The target was a YqcC family protein from Gammaproteobacteria.

Target sequence: MSTDHISALLIELEQELQHLSMWESIPPSVDALASTEPFCIDTLALNQWLQWIFIPRLRALIEGGLPLPLNCSILPIAEEFCSQQSDDCAKLLIIVTKIDQYLS

Starting minibinder sequence: PSEEELRERAIELFKEMLRYLLEGRFDEAEETLRELIEVAKKMENGLERIAIARYYYRLLRRAQ

Predicted starting complex, target first:
């Protein structure tokens, strides 16, 4: 199976995070990035986890020709995250749904 | 060394590499990356750790 589809979804994800002003220029701290909790829920907001953990991990694995993680189940935490935002996150949730489906 | 000892060492080196990168200490970050690669070569599933570490090195170096 080609990884072209997931690579395109990662580009869409990055672009939507940028559109929502959720793409950061300054990285989180080392301790925040090194969290052992799922989704780094204790140290990162979901947009930070997507930008600084999820997207880099998948891009690294694709470049290396290595297996991608399966059953990530991002959508539930993304729905909770979006419920707390003043801006409409509908497109972000659509992209996350497609990513979850691809990685199932 | 045991797989657990290798894993703990690899995690510590990864954190150290990130710390050097965020401080702008790129020569130290590169040396730390090389050490991490050597540890990971001895591990089961070390290829994933190497790929991720190399990617983060490029990502955070360019952010400077």
């Amino acid at each position: 199976m080609s990884t072209d589809h997931i690579s395109a979804l990662l580009i869409e994800l990055e672009q939507e995070l940028q559109h929502l002003s959720m793409w950061e220029s300054i990285p989180p701290s080392v301790d925040a990035l090194a969290s052992t909790e799922p989704f780094c829920i204790d140290t990162l907001a979901l947009n930070q986890w997507l930008q600084w953990i999820f997207i880099p991990r998948l891009r690294a694995l694709i470049e290396g020709g290595l297996p991608l993680p399966l059953n990530c189940s991002i959508l539930p935490i993304a729905e909770e995250f979006c419920s707390q935002q003043s801006d409409d996150c509908a497109k972000l949730l659509i992209i996350v749904t497609k990513i979850d489906q691809y990685l199932s | 060394p045991s797989e657990e000892e290798l894993r703990e060492r690899a995690i510590e080196l990864f954190k150290e590499m990130l710390r050097y990168l965020l401080e702008g200490r790129f020569d130290e970050a590169e040396e730390t990356l090389r050490e991490l690669i050597e540890v990971a070569k001895k591990m089961e599933n070390g290829l994933e750790r190497i790929a991720i570490a190399r990617y983060y090195y490029r990502l955070l170096r360019r952010a400077q």

Nothing was measured in a laboratory: all structures and outcomes were computed.

Round 1 combined L18->F, L22->A and R58->L. In the binder's first helix, L18 lay against target V30 and L33, and L22 against target P27; in its third, R58 formed a salt bridge with target E63. Against the starting design, these swaps were predicted to leave a much poorer binder. F18 traded L33 for P27, while A22 and L58 made no steady contact. Losing both nonpolar packing and a charge pair probably outweighed a new salt bridge from binder K15 to target D31.

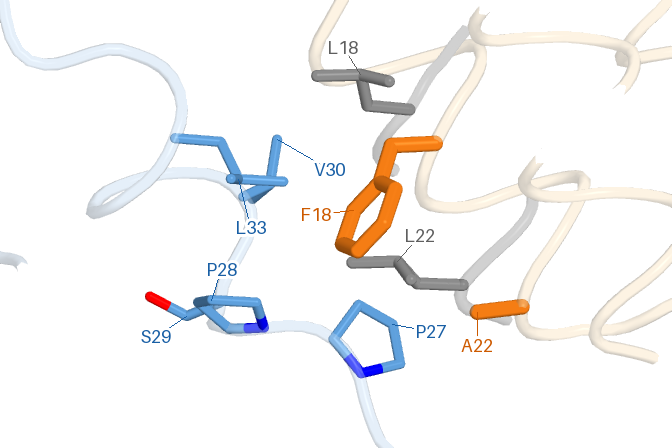
L18->F and L22->A near target P27, V30 and L33, with old side chains in gray, new ones in orange and target residues in blue. Only one of the repeated predictions is pictured each time, with dashes for its possible hydrogen bonds; some don't hold up in repeat predictions, and the text doesn't count them.

Round 2 tested R61->K at a third-helix position with no steady target contact. With lysine present, the binder's predicted hold stayed about the same, and the incumbent remained. K61 also made no steady contact, so exchanging positive side chains here apparently mattered little.

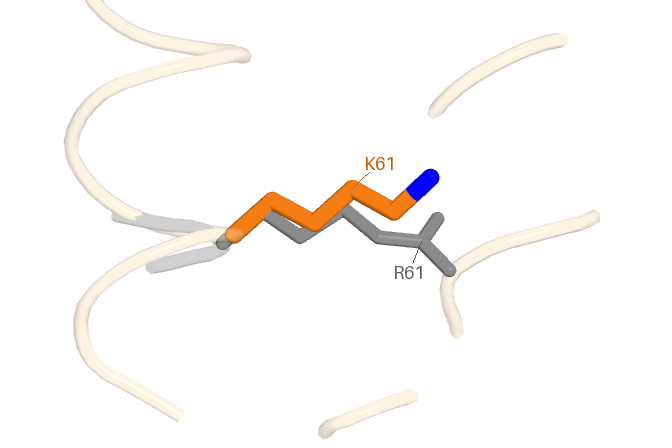
R61->K, with no target residue close enough to draw.

Round 3 introduced L18->F, I52->Y and L60->E. L18 contacted target V30 and L33; in the third helix, I52 grazed target R57 and A60, and L60 rested on target P27. Predicted affinity fell sharply, and the swaps were dropped. The binder could not be placed reliably. Larger rings or a charge beside proline may have disturbed the fit.

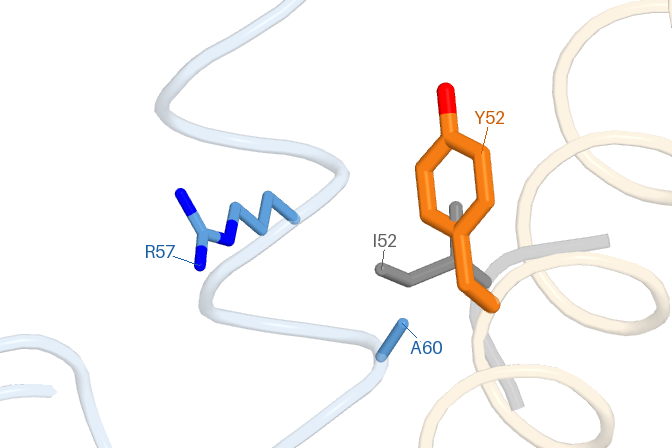
I52->Y near target R57 and A60, with the variant laid onto the earlier pose.

Round 4 tested L18->Y alone, replacing the leucine against target V30 and L33. Modeling suggested that the binder gained affinity, and this variant became the incumbent. Y18 kept both contacts, packed against target P28 and hydrogen-bonded to its backbone. Binder R19 also reached target V30, and binder A51 reached target A60. Tyrosine probably suited this site because it offers both a ring for nonpolar packing and a hydroxyl for an exposed loop backbone.

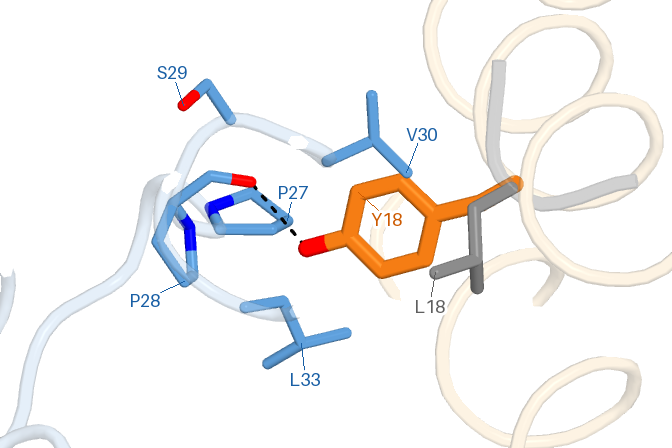
L18->Y beside target P27, P28, S29, V30 and L33.

Round 5 made L47->D, A51->T and Y55->L along the third helix. L47 touched target L66, A51 touched target A60, and Y55 spanned target P56, R59, A60 and E63. The variant was expected to grip far more loosely than the incumbent. No dependable binding arrangement emerged. A charge facing leucine, crowding near alanine and loss of the broad ring were all plausible causes.

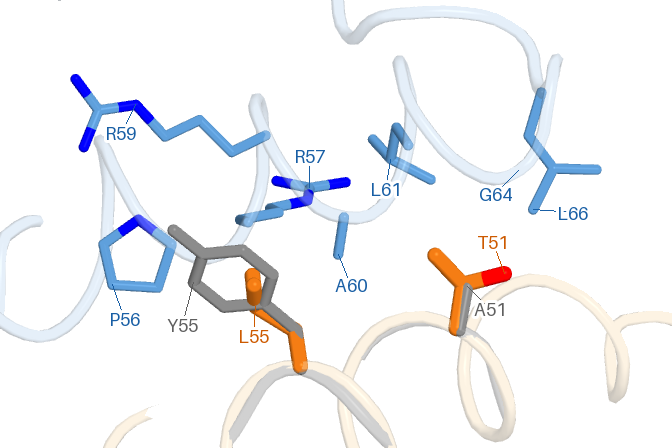
Y55->L and A51->T near target P56, R59 and A60, with the variant laid onto the earlier pose.

Round 6 tested F14->L in the first helix, where phenylalanine only brushed target L33. The swap was predicted to leave a much poorer binder than the incumbent. L14 reached target V30, but binder R19, L22 and Y56 lost their packing on target V30, P27 and P56, respectively. These scattered losses suggested that F14 helped position the binder's helices.

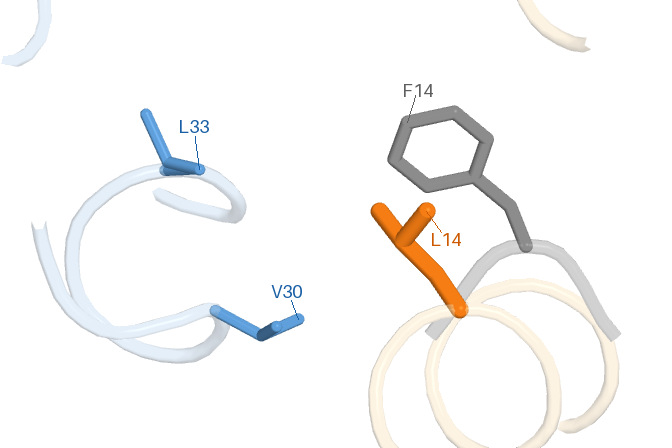
F14->L beside target V30 and L33.

Round 7 combined L22->H, Y55->L and L60->F. Both leucines contacted target P27, while Y55 covered the target helix from P56 to E63. With these swaps present, the predicted hold loosened greatly. The model found no convincing placement. Reshaping the contacts around P27 while removing the tyrosine may have weakened separate parts of the interface together.

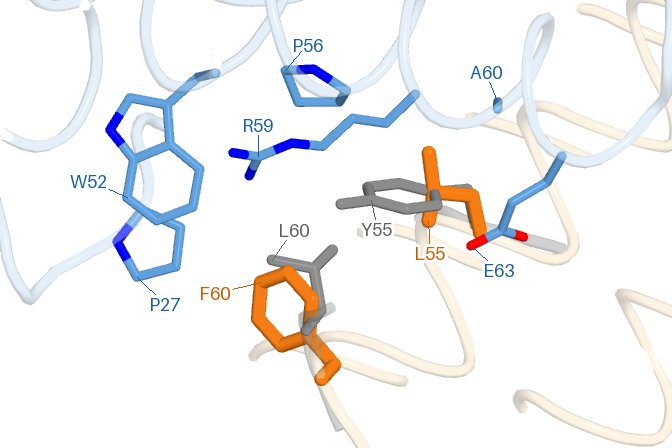
Y55->L and L60->F near target P27, W52 and P56, with the variant laid onto the earlier pose.

Round 8 introduced Y18->L, L47->A and Y56->E. Y18 bonded to the target's P28 backbone, L47 touched target L66, and third-helix Y56 bonded to the target's W52 backbone while packing on W52 and P56. Computed affinity fell steeply. A47 still reached L66, but L18 retained only V30, and E56 merely skimmed its partners. Losing both tyrosines' hydrogen bonds and ring surfaces was a likely cause.

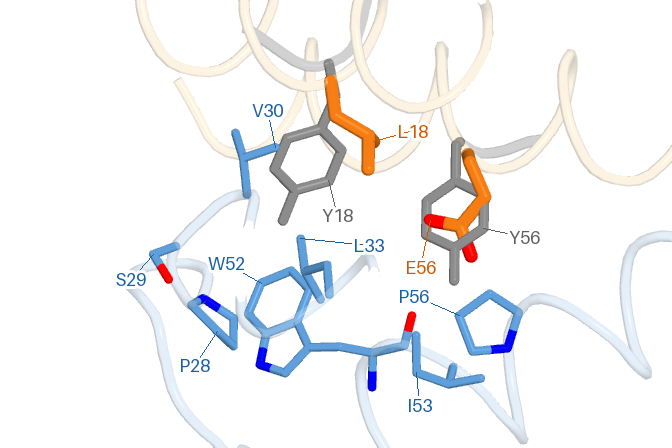
Y18->L and Y56->E near target P28, V30, L33, W52 and P56.

Round 9 made F14->K, L47->P and A51->S, at positions that brushed target L33, touched L66 and touched A60, respectively. Modeling suggested a large loss of affinity. P47 kept its contact and S51 hydrogen-bonded to the A60 backbone, but K14 had no steady partner and binder Y18 lost its hydrogen bond. Lysine at a possible support position, or proline in a helix, may have distorted the binder.

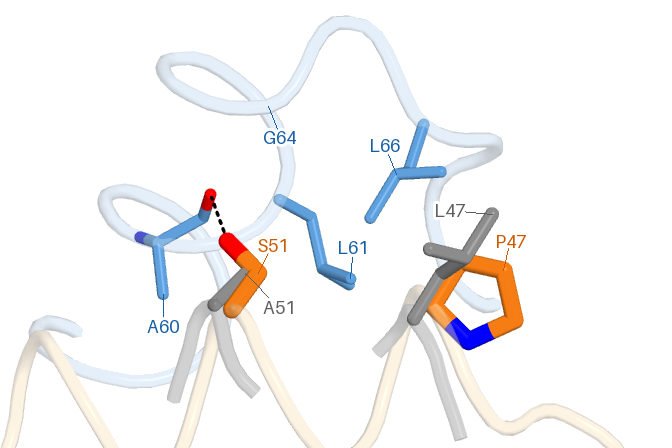
A51->S and L47->P near target A60, L61, G64 and L66.

Round 10 combined L22->D, L47->Y and Y55->D. The old residues contacted target P27, L66 and the P56-to-E63 patch, respectively. The variant was expected to grip much more weakly than the incumbent. Its position on the target was uncertain. Short, charged aspartates probably covered nonpolar surfaces poorly, and D55 may have repelled E63.

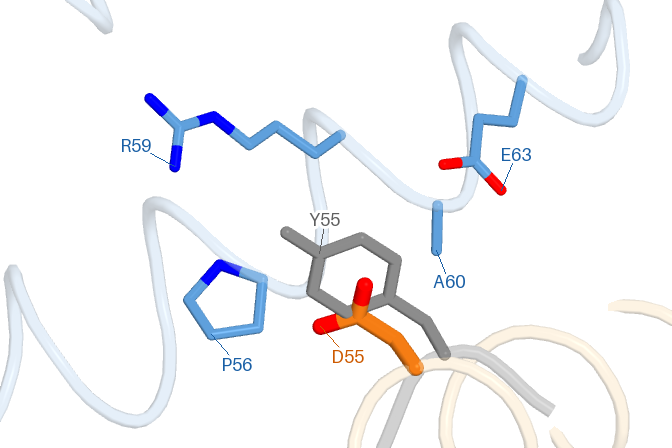
Y55->D near target P56, R59, A60 and E63, with the variant laid onto the earlier pose.

Round 11 introduced Y18->G, L47->A and E48->M. Y18 engaged the target's P28 loop, L47 touched target L66, and third-helix E48 paired with target R57 while resting on L61. These swaps were predicted to leave a far poorer binder. No reliable complex was obtained. Glycine could not replace the ring and hydroxyl, nor methionine the charge, and either loss may have contributed.

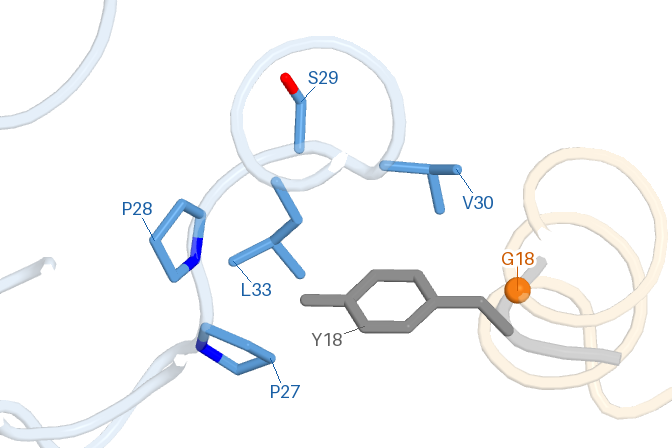
Y18->G beside target P27, P28, S29, V30 and L33.

Round 12 tested R7->G, at a first-helix position without steady target contact. The predicted hold was essentially unchanged, and the incumbent remained. G7 made no steady contact either, and binder R19 lost its packing on target V30. Position 7 apparently contributed little.

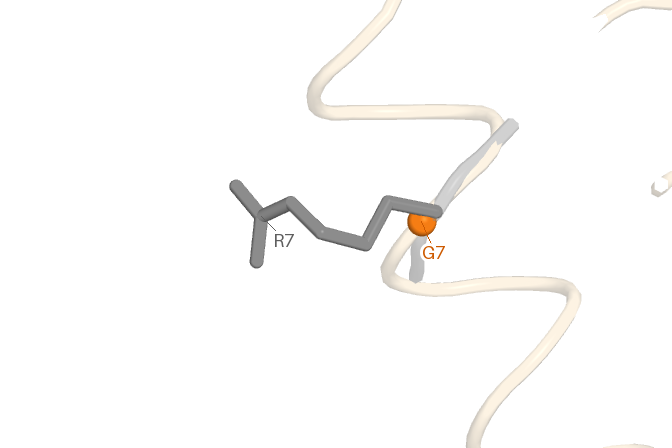
R7->G, with no target residue close enough to draw.

Round 13 made E48->D, R58->Y and L59->N. E48 and R58 formed salt bridges with target R57 and E63, and third-helix L59 lay against target W52 and P56. Predicted affinity dropped far below the incumbent's. The binder had no trustworthy placement. Shortening the acid, removing the positive charge and putting an amide against nonpolar rings could each have hurt.

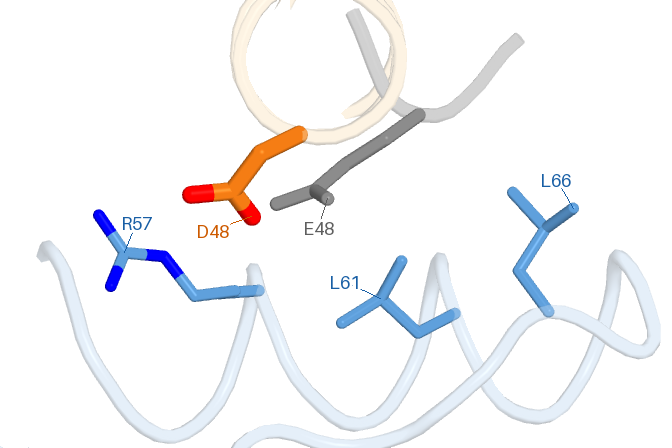
E48->D near target R57, L61 and L66.

Round 14 tested Y55->M alone, replacing the ring across target P56, R59, A60 and E63. Modeling suggested that the binder lost much of its affinity. M55 kept these contacts except for E63. A flexible nonpolar chain apparently could not match tyrosine's flat surface and polar tip.

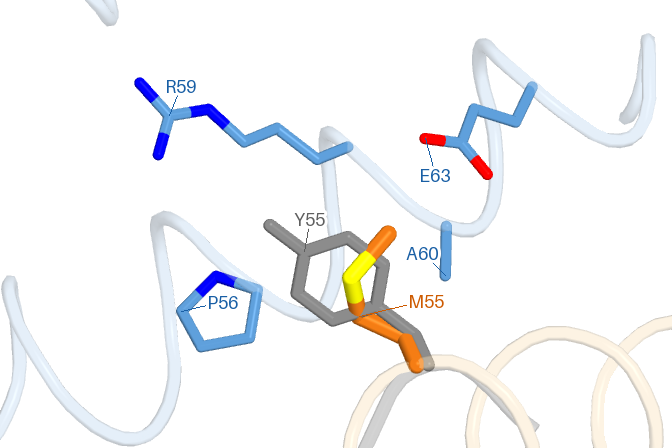
Y55->M beside target P56, R59, A60 and E63.

Round 15 tested R19->A, shortening a first-helix side chain that touched target V30. The variant was expected to grip far less tightly than the incumbent. A19 made no steady contact. This did not fully explain the result, since the same contact had vanished in round 12 without a clear cost.

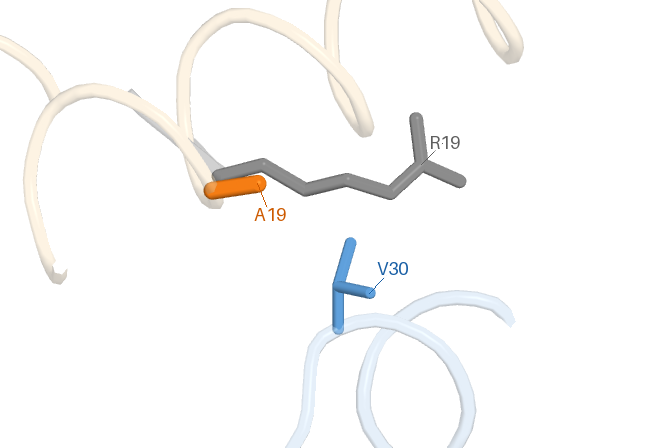
R19->A near target V30.

Round 16 combined R7->G, I11->F and L59->M. R7 and I11, both in the first helix, had no steady target contact, while L59 touched target W52 and P56. The swaps were predicted to leave a better binder, and all were carried into the new incumbent. F11 reached target A34, M59 kept leucine's partners, and G7 remained uninvolved. Because R7->G alone had been neutral, the gain probably came from the ring's added reach, methionine's adaptable fit, or both.

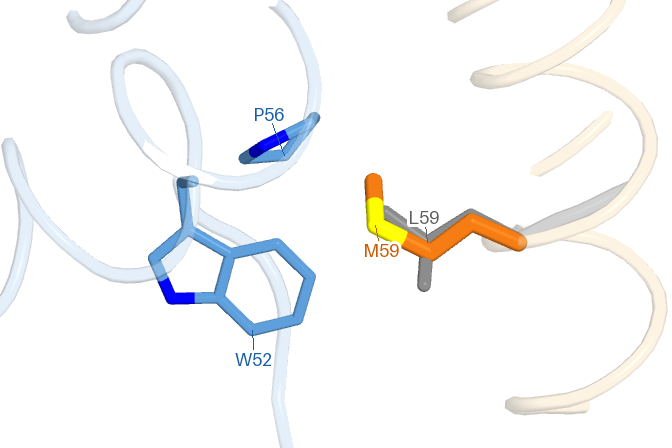
L59->M beside target W52 and P56.

Round 17 introduced K15->R, I52->F and M59->V. First-helix K15 touched target V30, I52 grazed target R57 and A60, and M59 lay on target W52 and P56. With these swaps, the predicted hold loosened markedly. R15 added a salt bridge to target D31 and F52 packed against P56 and R57, but V59 only skimmed W52. Valine may have been too short, or the new ring too bulky.

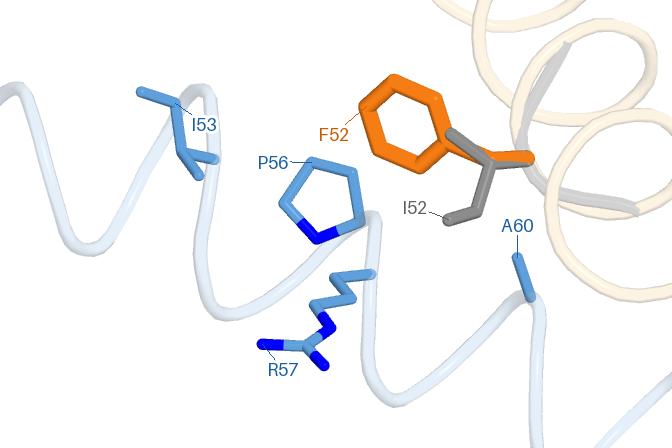
I52->F near target I53, P56, R57 and A60.

Round 18 tested Y55->I, again replacing the tyrosine over target P56, R59, A60 and E63. Computed affinity fell sharply. Like methionine, isoleucine kept the other contacts but missed E63, suggesting that nonpolar character alone was insufficient here.

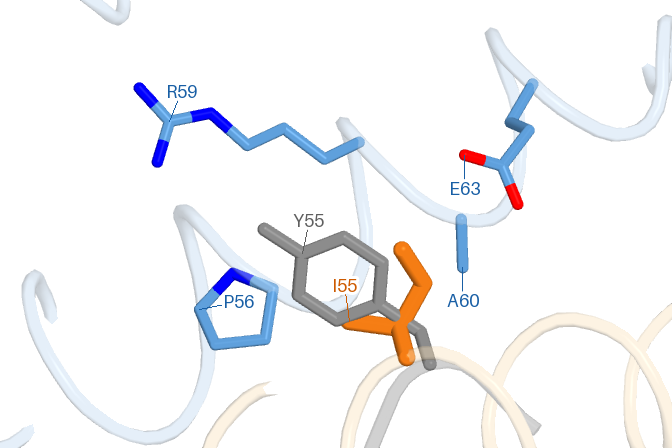
Y55->I beside target P56, R59, A60 and E63.

Round 19 combined Y55->L, Y56->F and M59->I. All the old residues touched target P56; Y55 also reached R59, A60 and E63, while Y56 bonded to the W52 backbone and M59 packed on W52. Modeling suggested a large loss of affinity. The binder shifted, with L55 on target W52 and P56, F56 on P27, P28, L33 and W52, and I59 on P27 and W52. The new packing apparently did not compensate for losing the hydrogen bond and Y55's reach.

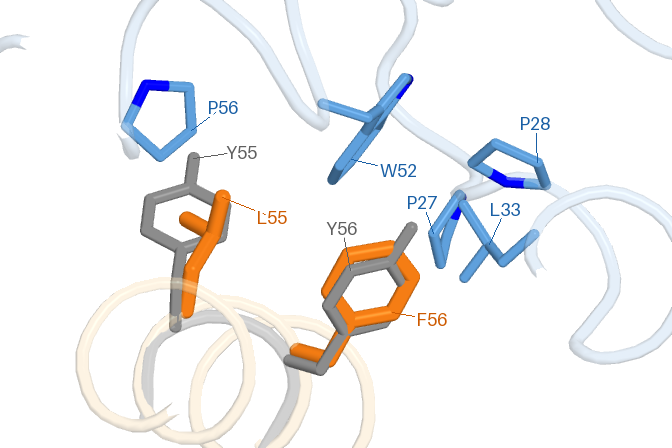
Y55->L and Y56->F near target P27, P28, L33, W52 and P56, with the old binder laid onto the new pose.

The best design came from round 16 and carried R7->G, I11->F, L18->Y and L59->M. It was predicted to bind far better than the starting design, with a confidently modeled interface.

Final sequence: PSEEELGERAFELFKEMYRYLLEGRFDEAEETLRELIEVAKKMENGLERIAIARYYYRMLRRAQ

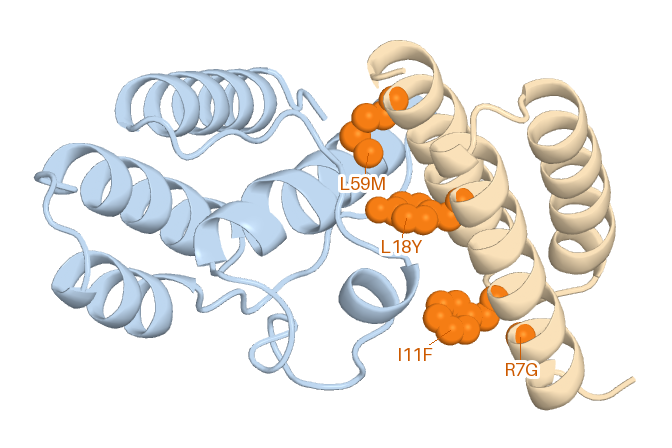
The final complex, with the target in pale blue, the binder in pale orange and side chains that differ from the start as orange spheres.

Overall, the predictions favored broad nonpolar packing with well-placed polar tips. Single swaps gave the clearest support to binder Y18, covering target V30 and L33 and bonding to the P28 backbone, and to binder Y55, spanning target P56, R59, A60 and E63. They also favored keeping binder F14 and R19, despite their modest contacts.

Evidence elsewhere came from combined swaps. The favored binder had Y56 bonding to the target's W52 backbone, M59 against target W52 and P56, and F11 on target A34. Its leucines 22 and 60 covered target P27, L47 met target L66, and small A51 faced target A60. Binder E48 and R58 supplied opposite charges to target R57 and E63, while positions 7 and 61 tolerated the swaps tried. The predictions argued against replacing the interface tyrosines with aliphatic residues, putting charges on nonpolar patches, or giving up established contacts for new ones.